# Mutating a nanobody against a phage-associated DNA packaging protein

The target was a phage-associated DNA packaging protein from Ligilactobacillus: MDKEILLDDLKLSLRIDGDDDDRLLNSYINAAEVYIKTAVGGDDGFWQQEDVIAVQKIAILALAGAYYDYRVALQDVMTYPINLTLNAIISQLRGKLALYEEGDNDA

The starting binder was a nanobody (VHH): EVQLVESGGGLVQPGRSLTLSCAASGFDVEYYIMGWYRQAPGKQRELVAAIISSDTRYADSVKGRFTISRDNAKNSIYLQMNSLRPEDTALYYCAALDVARGYDYWGQGTQVTVSS

Predicted starting complex, target first:
Amino acid sequence: MDKEILLDDLKLSLRIDGDDDDRLLNSYINAAEVYIKTAVGGDDGFWQQEDVIAVQKIAILALAGAYYDYRVALQDVMTYPINLTLNAIISQLRGKLALYEEGDNDA
Amino acid sequence: EVQLVESGGGLVQPGRSLTLSCAASGFDVEYYIMGWYRQAPGKQRELVAAIISSDTRYADSVKGRFTISRDNAKNSIYLQMNSLRPEDTALYYCAALDVARGYDYWGQGTQVTVSS
Repeated sequence: MDKEILLDDLKLSLRIDGDDDDRLLNSYINAAEVYIKTAVGGDDGFWQQEDVIAVQKIAILALAGAYYDYRVALQDVMTYPINLTLNAIISQLRGKLALYEEGDNDA
Repeated sequence: EVQLVESGGGLVQPGRSLTLSCAASGFDVEYYIMGWYRQAPGKQRELVAAIISSDTRYADSVKGRFTISRDNAKNSIYLQMNSLRPEDTALYYCAALDVARGYDYWGQGTQVTVSS
């Protein structure tokens, strides 16, 4: 997945102008990617499928955006509505993984 | 299961130093929002320090005196507390924020008492 495109899309969704936070935003993108892959599982083949990449991008942008928003709030209450959206996306990815693994059993 | 276990609290004189430790299990501290919070009797719990990936933040009252750090190999975070003051007396909690699930994980806390 092209990290420069992810960064540009993240900045657009957060309405960030300029490059001052690029290193920080890239670190959030990396953390989000690891979280999502760990929560779902799967091998490199699964994560290279175009429909999986499209859904993964949505999850990465949502979670990295939440890290950025939380950075300014830093509170002990996690009531962001984004958690319902992320749970749905992770469930969709797990469903796609189950189908992918059924196909793999044919090998 | 997620667990957070704090240690390192104690009774110290003003001006001394302490290091708090928080050992985590069930997740990798490198990829979570991790923080130290404190609560004095009769007061609301307040943020002391947080670490998000490579970014750190501090409450104004502790900036320059406290340092949060992470050791990924030990899956732990630390709070180095220098130049301790009586107003730093509190129960200190380690926290991990799971943004995707909308849930916070908390340790049981370690007491820090700064007194002559």

The target site had two parts. Helices presented a largely aromatic and aliphatic surface that included Y28, V34, Y35, L63, Y67, Y70 and L86, along with the charged R71. A loop from L74 to N83 added further nonpolar side chains, among them M78 and Y80.

All structures and outcomes here were computed, and none was tested in the laboratory. Residues are numbered sequentially along each chain, without an antibody numbering scheme. Each design was compared with its parent, the best design up to that point. The first parent was the starting nanobody, which could not be placed reliably on the target.

## I33Y, S53N and D55Y

The combination of I33Y in the binder's CDR1 with S53N and D55Y in CDR2 was predicted to be deleterious. It enlarged three side chains and removed a negative charge. Neither this design nor its parent had a dependable binding mode, so contacts could not explain the difference. The starting sequence was kept.

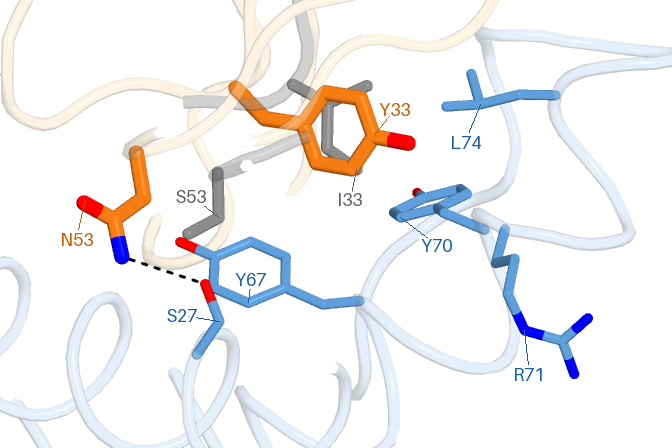
Binder mutations I33Y and S53N are shown with old side chains in gray, new ones in orange, and target S27, Y67, Y70, R71 and L74 in blue. Throughout, dashed lines are the polar contacts of just the one model drawn; some don't hold up in repeat predictions, and the text doesn't count them.

## S53A, A100P and D104S

Together, S53A in CDR2 and A100P and D104S in CDR3 were predicted to be advantageous, and this design became the parent. A defined complex emerged. Binder A53 lay against target S27 and Y28, while binder S104 grazed target M78. Binder P100 nestled among target Y35, L63, L86 and I90, and its backbone formed a hydrogen bond to target N87.

Proline offers a compact nonpolar ring and restricts the backbone, so it may have both filled this patch and steadied CDR3. The gain, however, could only be assigned to the three mutations as a set.

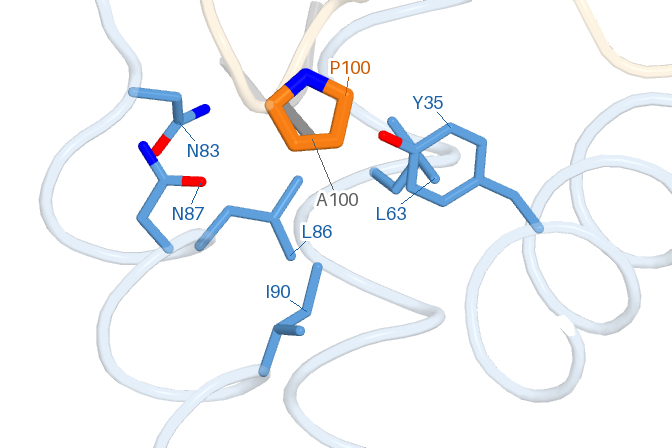
Binder A100P is shown with target Y35, L63, N83, L86, N87 and I90.

## R57I

The CDR2 mutation R57I was computed to be unfavorable. In the parent, binder R57 rested against target R71 and V72, whereas the mutant had no reliable placement. Two neighboring arginines might be expected to repel, but arginine also has a long, flexible stem for packing. The shorter isoleucine may have lacked that reach.

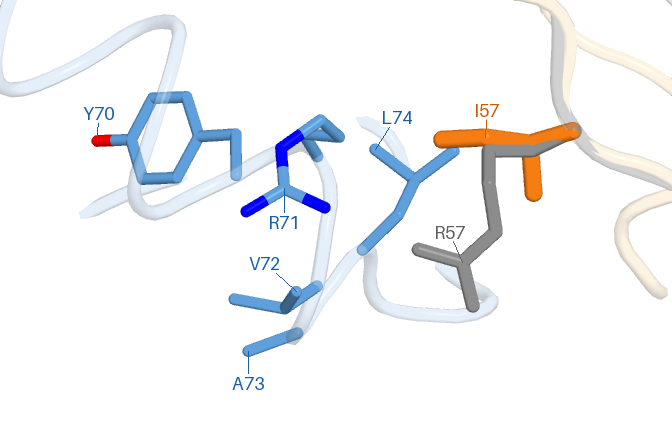
Binder R57I is overlaid on the parent's pose beside target R71, V72 and L74.

## D98N

D98N, in CDR3, was predicted to be severely damaging. Binder D98 had formed a hydrogen bond with target Y35, and without it the arrangement of the complex became uncertain. Asparagine is almost the same size as aspartate but replaces the carboxylate with a neutral amide. The result suggested that charge or hydrogen-bond acceptor strength mattered here, and that shape alone was insufficient.

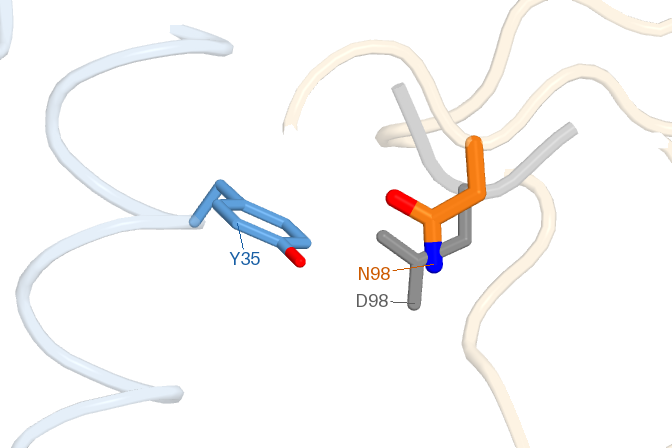
Binder D98N is shown with target Y35.

## A95Y and P100F

Introducing A95Y and P100F into CDR3 was expected to reduce affinity. Binder A95 had made no consistent target contact, while P100 had fitted among target Y35, L63, L86 and I90. The mutant could not be positioned with confidence. Phenylalanine may have crowded the proline's niche, or tyrosine may have disturbed the base of the loop.

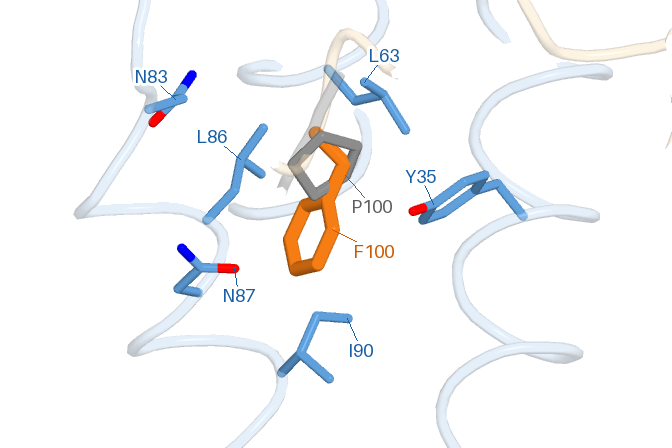
Binder P100F is shown among target Y35, L63, L86, N87 and I90.

## Y31L and P100A

Y31L in CDR1, paired with P100A in CDR3, was predicted to be neutral, and the parent was retained. Binder Y31 had contacted target A31 and V34, whereas leucine lay against V34, Y35 and T38. Binder A100 still met target Y35 and L86 but lacked the proline's contacts with L63 and I90 and its hydrogen bond to N87.

Elsewhere, binder L97 gained contact with target Y70, and binder Y32 lost its packing against target Y35. Gains and losses may have canceled.

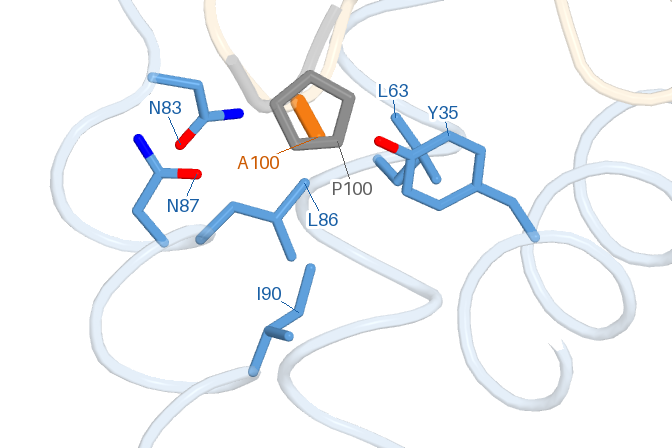
Binder P100A is shown with target Y35, L63, L86, N87 and I90.

## Y31M, L97V and V99T

The set of Y31M in CDR1 and L97V and V99T in CDR3 was predicted to be harmful, and it gave no trustworthy complex. In the parent, binder Y31 had met target A31 and V34, binder L97 had met target Y80, and binder V99 had sat among target L63, Y67 and Y70. Threonine resembles valine but would bring a hydroxyl into that hydrophobic cluster. This was one plausible cost, although either accompanying mutation could have contributed.

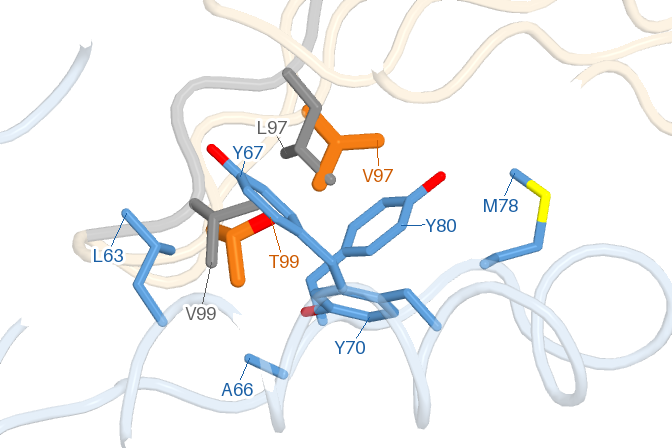
Binder V99T and L97V are shown with target L63, Y67, Y70, M78 and Y80.

## S54D, P100A and Y103L

S54D in CDR2, with P100A and Y103L in CDR3, was predicted to be tolerated, without a gain that would displace the parent. Binder position 54 exchanged a hydrogen bond to target R23 for packing against S27. Alanine at binder position 100 again kept only the contacts with target Y35 and L86. Binder Y103 had brushed target M78, and leucine there had no lasting contact. Proline at position 100 thus again appeared dispensable for a defined complex.

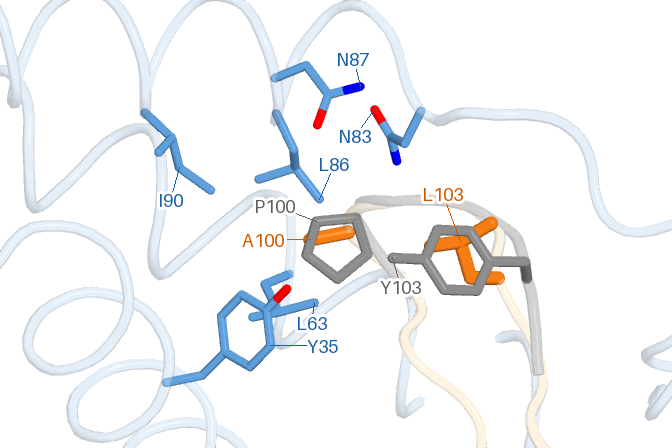
The design carrying P100A and Y103L is shown near target Y35, L63, L86 and N87.

## V99W

On its own, V99W in CDR3 was predicted to be deleterious. Valine had fitted against target L63, Y67 and Y70, but with tryptophan no clear binding mode remained. A larger hydrophobic residue can bury more surface only if there is room for it, and this part of the target probably could not accommodate an indole ring.

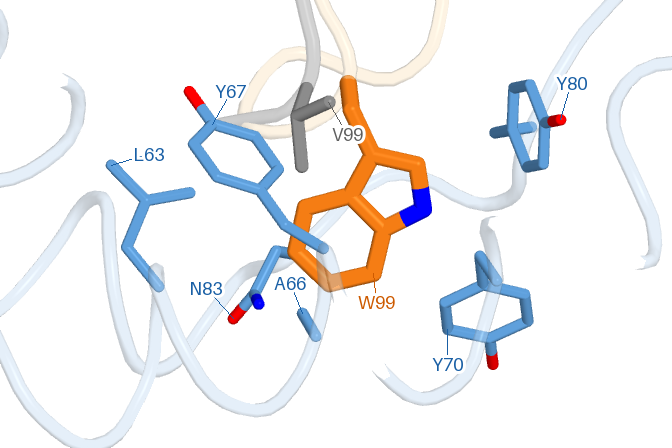
Binder V99W is shown among target L63, A66, Y67, Y70 and Y80.

## I52P and G102R

I52P in CDR2 and G102R in CDR3 were together computed to be highly unfavorable. Binder I52 had leaned on target Y28 and Y67, while binder G102 had skimmed the target loop from T79 to I82. The mutant's placement was unresolved. Proline could have distorted CDR2, and arginine could have demanded space that glycine did not need, but the two effects were not separated.

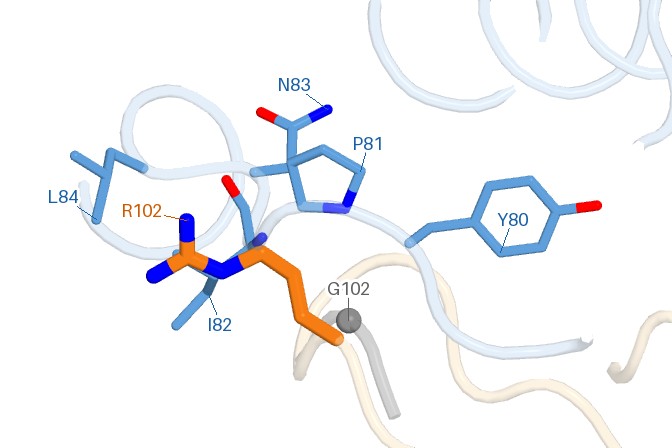
Binder G102R is overlaid on the parent's pose beside target Y80, P81, I82 and N83.

## R57V

R57V in CDR2 was expected to reduce affinity. As with isoleucine, a parent in which binder R57 contacted target R71 and V72 gave way to an uncertain complex. Valine and isoleucine are both nonpolar and branched close to the backbone, and such side chains appeared to be poor substitutes for an extended arginine.

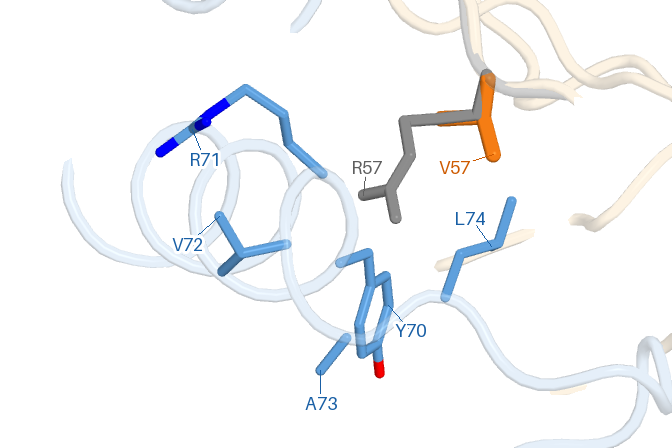
Binder R57V is superimposed on the parent's pose near target R71, V72 and L74.

## A95K and Y103P

The CDR3 pair A95K and Y103P was predicted to be very harmful. Binder A95 had no persistent target contact and Y103 only glanced against target M78, yet the mutant could not be docked convincingly. Lost contacts therefore explained little. A charge at the base of CDR3 or a proline within it might have altered the shape of the loop.

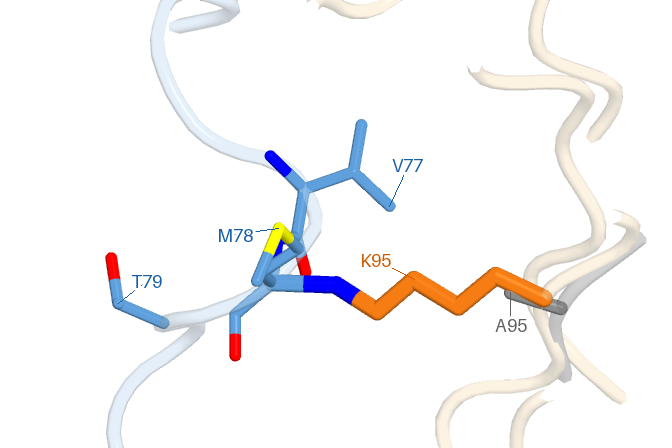
Binder A95K is shown with target V77, M78 and T79.

## Y31L and Y103L

Combining Y31L in CDR1 with Y103L in CDR3 was expected to enhance affinity greatly, and both were carried forward. Binder L31 again traded the tyrosine's contact with target A31 for contacts with Y35 and T38, while keeping V34. Binder L103 gave up the faint contact with target M78. Packing was also lost between binder Y32 and target Y35, and between binder P100 and target I90.

Leucine at position 31 may have matched the helix surface more closely than tyrosine did, but neither mutation was tested alone. Each had appeared earlier in a neutral design containing P100A. Either the loss of proline had masked a benefit, or the two leucines were needed together.

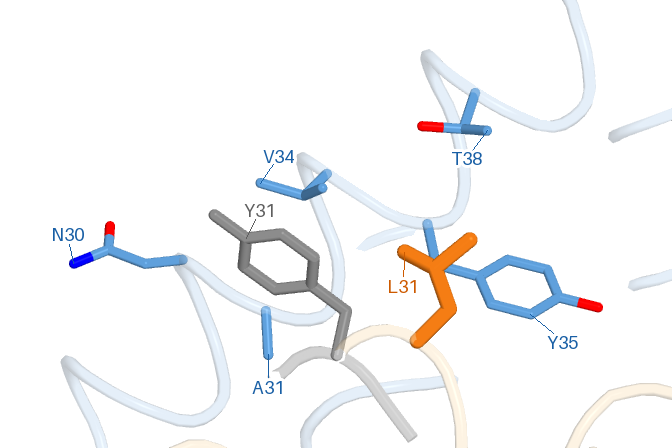
Binder Y31L is shown with target A31, V34, Y35 and T38.

## R57N

In CDR2 of the new parent, R57N was predicted to be strongly deleterious. Binder R57 had contacted target R71 and L74 and formed a hydrogen bond to the R71 backbone. Asparagine kept that bond and removed the close approach of two positive charges, but it lost the packing. Binder framework residues Y37 and W106 also lost contact with target M78. Taken with the isoleucine and valine results, this suggested that arginine's reach was worth more than any repulsion it caused.

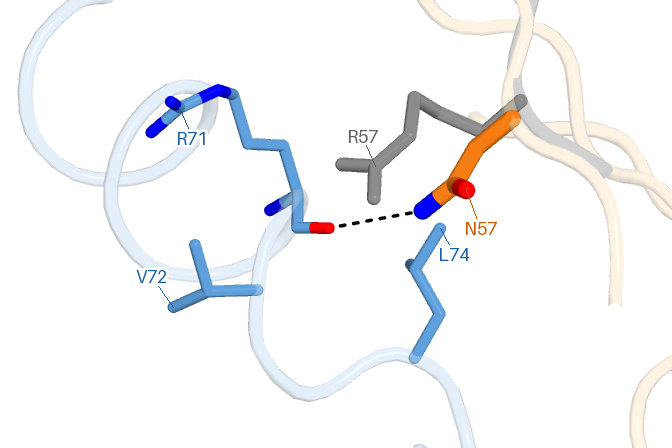
Binder R57N is shown with target R71, V72 and L74.

## Y58M and D98T

Y58M in CDR2 together with D98T in CDR3 was predicted to be highly damaging, and no credible binding mode remained. Binder Y58 had made no stable target contact, whereas D98 had both touched target Y35 and hydrogen-bonded to it. The earlier D98N result made loss of the carboxylate the likelier cause, though a structural role for Y58 could not be excluded.

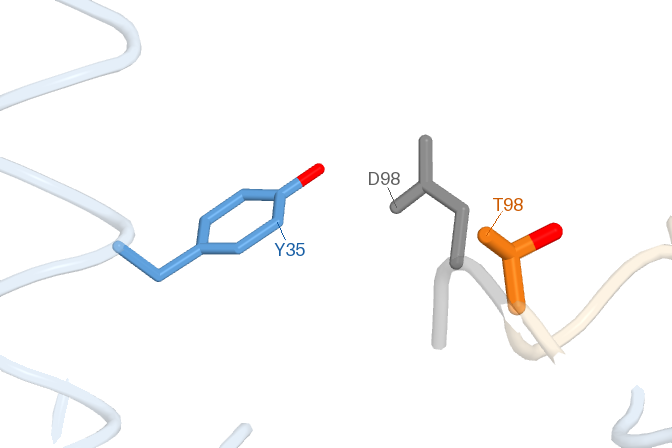
Binder D98T is overlaid on the parent's pose beside target Y35.

## Y32F

The CDR1 mutation Y32F was predicted to be beneficial and was kept. Binder Y32 had only grazed target Y35, and phenylalanine made no regular target contact, so the contacts did not account for the gain. Removing the hydroxyl while keeping the ring may have helped CDR1 settle within the nanobody.

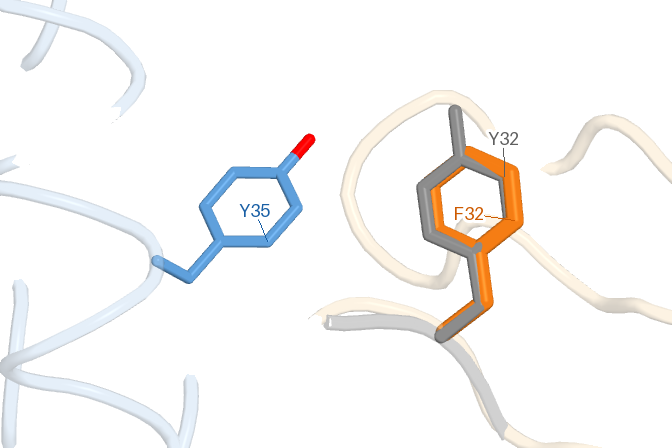
Binder Y32F is shown with target Y35.

## The final design

The best design carried Y31L, Y32F, S53A, A100P, Y103L and D104S: EVQLVESGGGLVQPGRSLTLSCAASGFDVELFIMGWYRQAPGKQRELVAAIIASDTRYADSVKGRFTISRDNAKNSIYLQMNSLRPEDTALYYCAALDVPRGLSYWGQGTQVTVSS

It was computed to be far more favorable than the starting nanobody, although its interface was predicted with only moderate confidence.

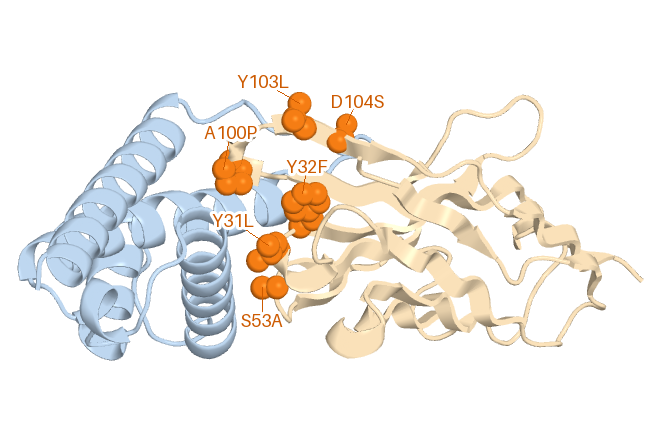
The final complex is shown with the target in pale blue, the binder in pale orange, and side chains that differ from the start as orange spheres.

## What the predictions favored for this target

In CDR3, the predictions favored compact nonpolar residues against the target helices. Binder V99 met target L63, Y67 and the loop residue Y80, while binder P100 met target Y35, L63 and L86 and made backbone hydrogen bonds to N83 and N87. Aspartate was preferred at binder position 98, bonded to target Y35. In CDR1, the favored design placed leucine at position 31 against target V34, Y35 and T38, with phenylalanine at 32 and isoleucine at 33, the last contacting target Y67 and Y70.

CDR2 combined packing with polar contacts. Binder I52 lay among target Y28, Y67, Y70 and R71, and the small binder residues A53 and S54 adjoined target S27. Binder D55 formed a salt bridge with target R71, and the long arginine at binder position 57 outperformed every replacement tried. The target loop, especially M78, was covered by the largely hydrophobic binder residues Y37, L47, A95, L97 and W106, with a hydrogen bond from S104, although these positions were not tested individually.

The clearest changes to avoid were shorter side chains at binder position 57, an amide at 98 and tryptophan at 99. Bulky residues at 95, 100 or 102, proline at 52 or 103, and tyrosine at 33 or 55 were also disfavored, but only in combinations that left their separate effects uncertain.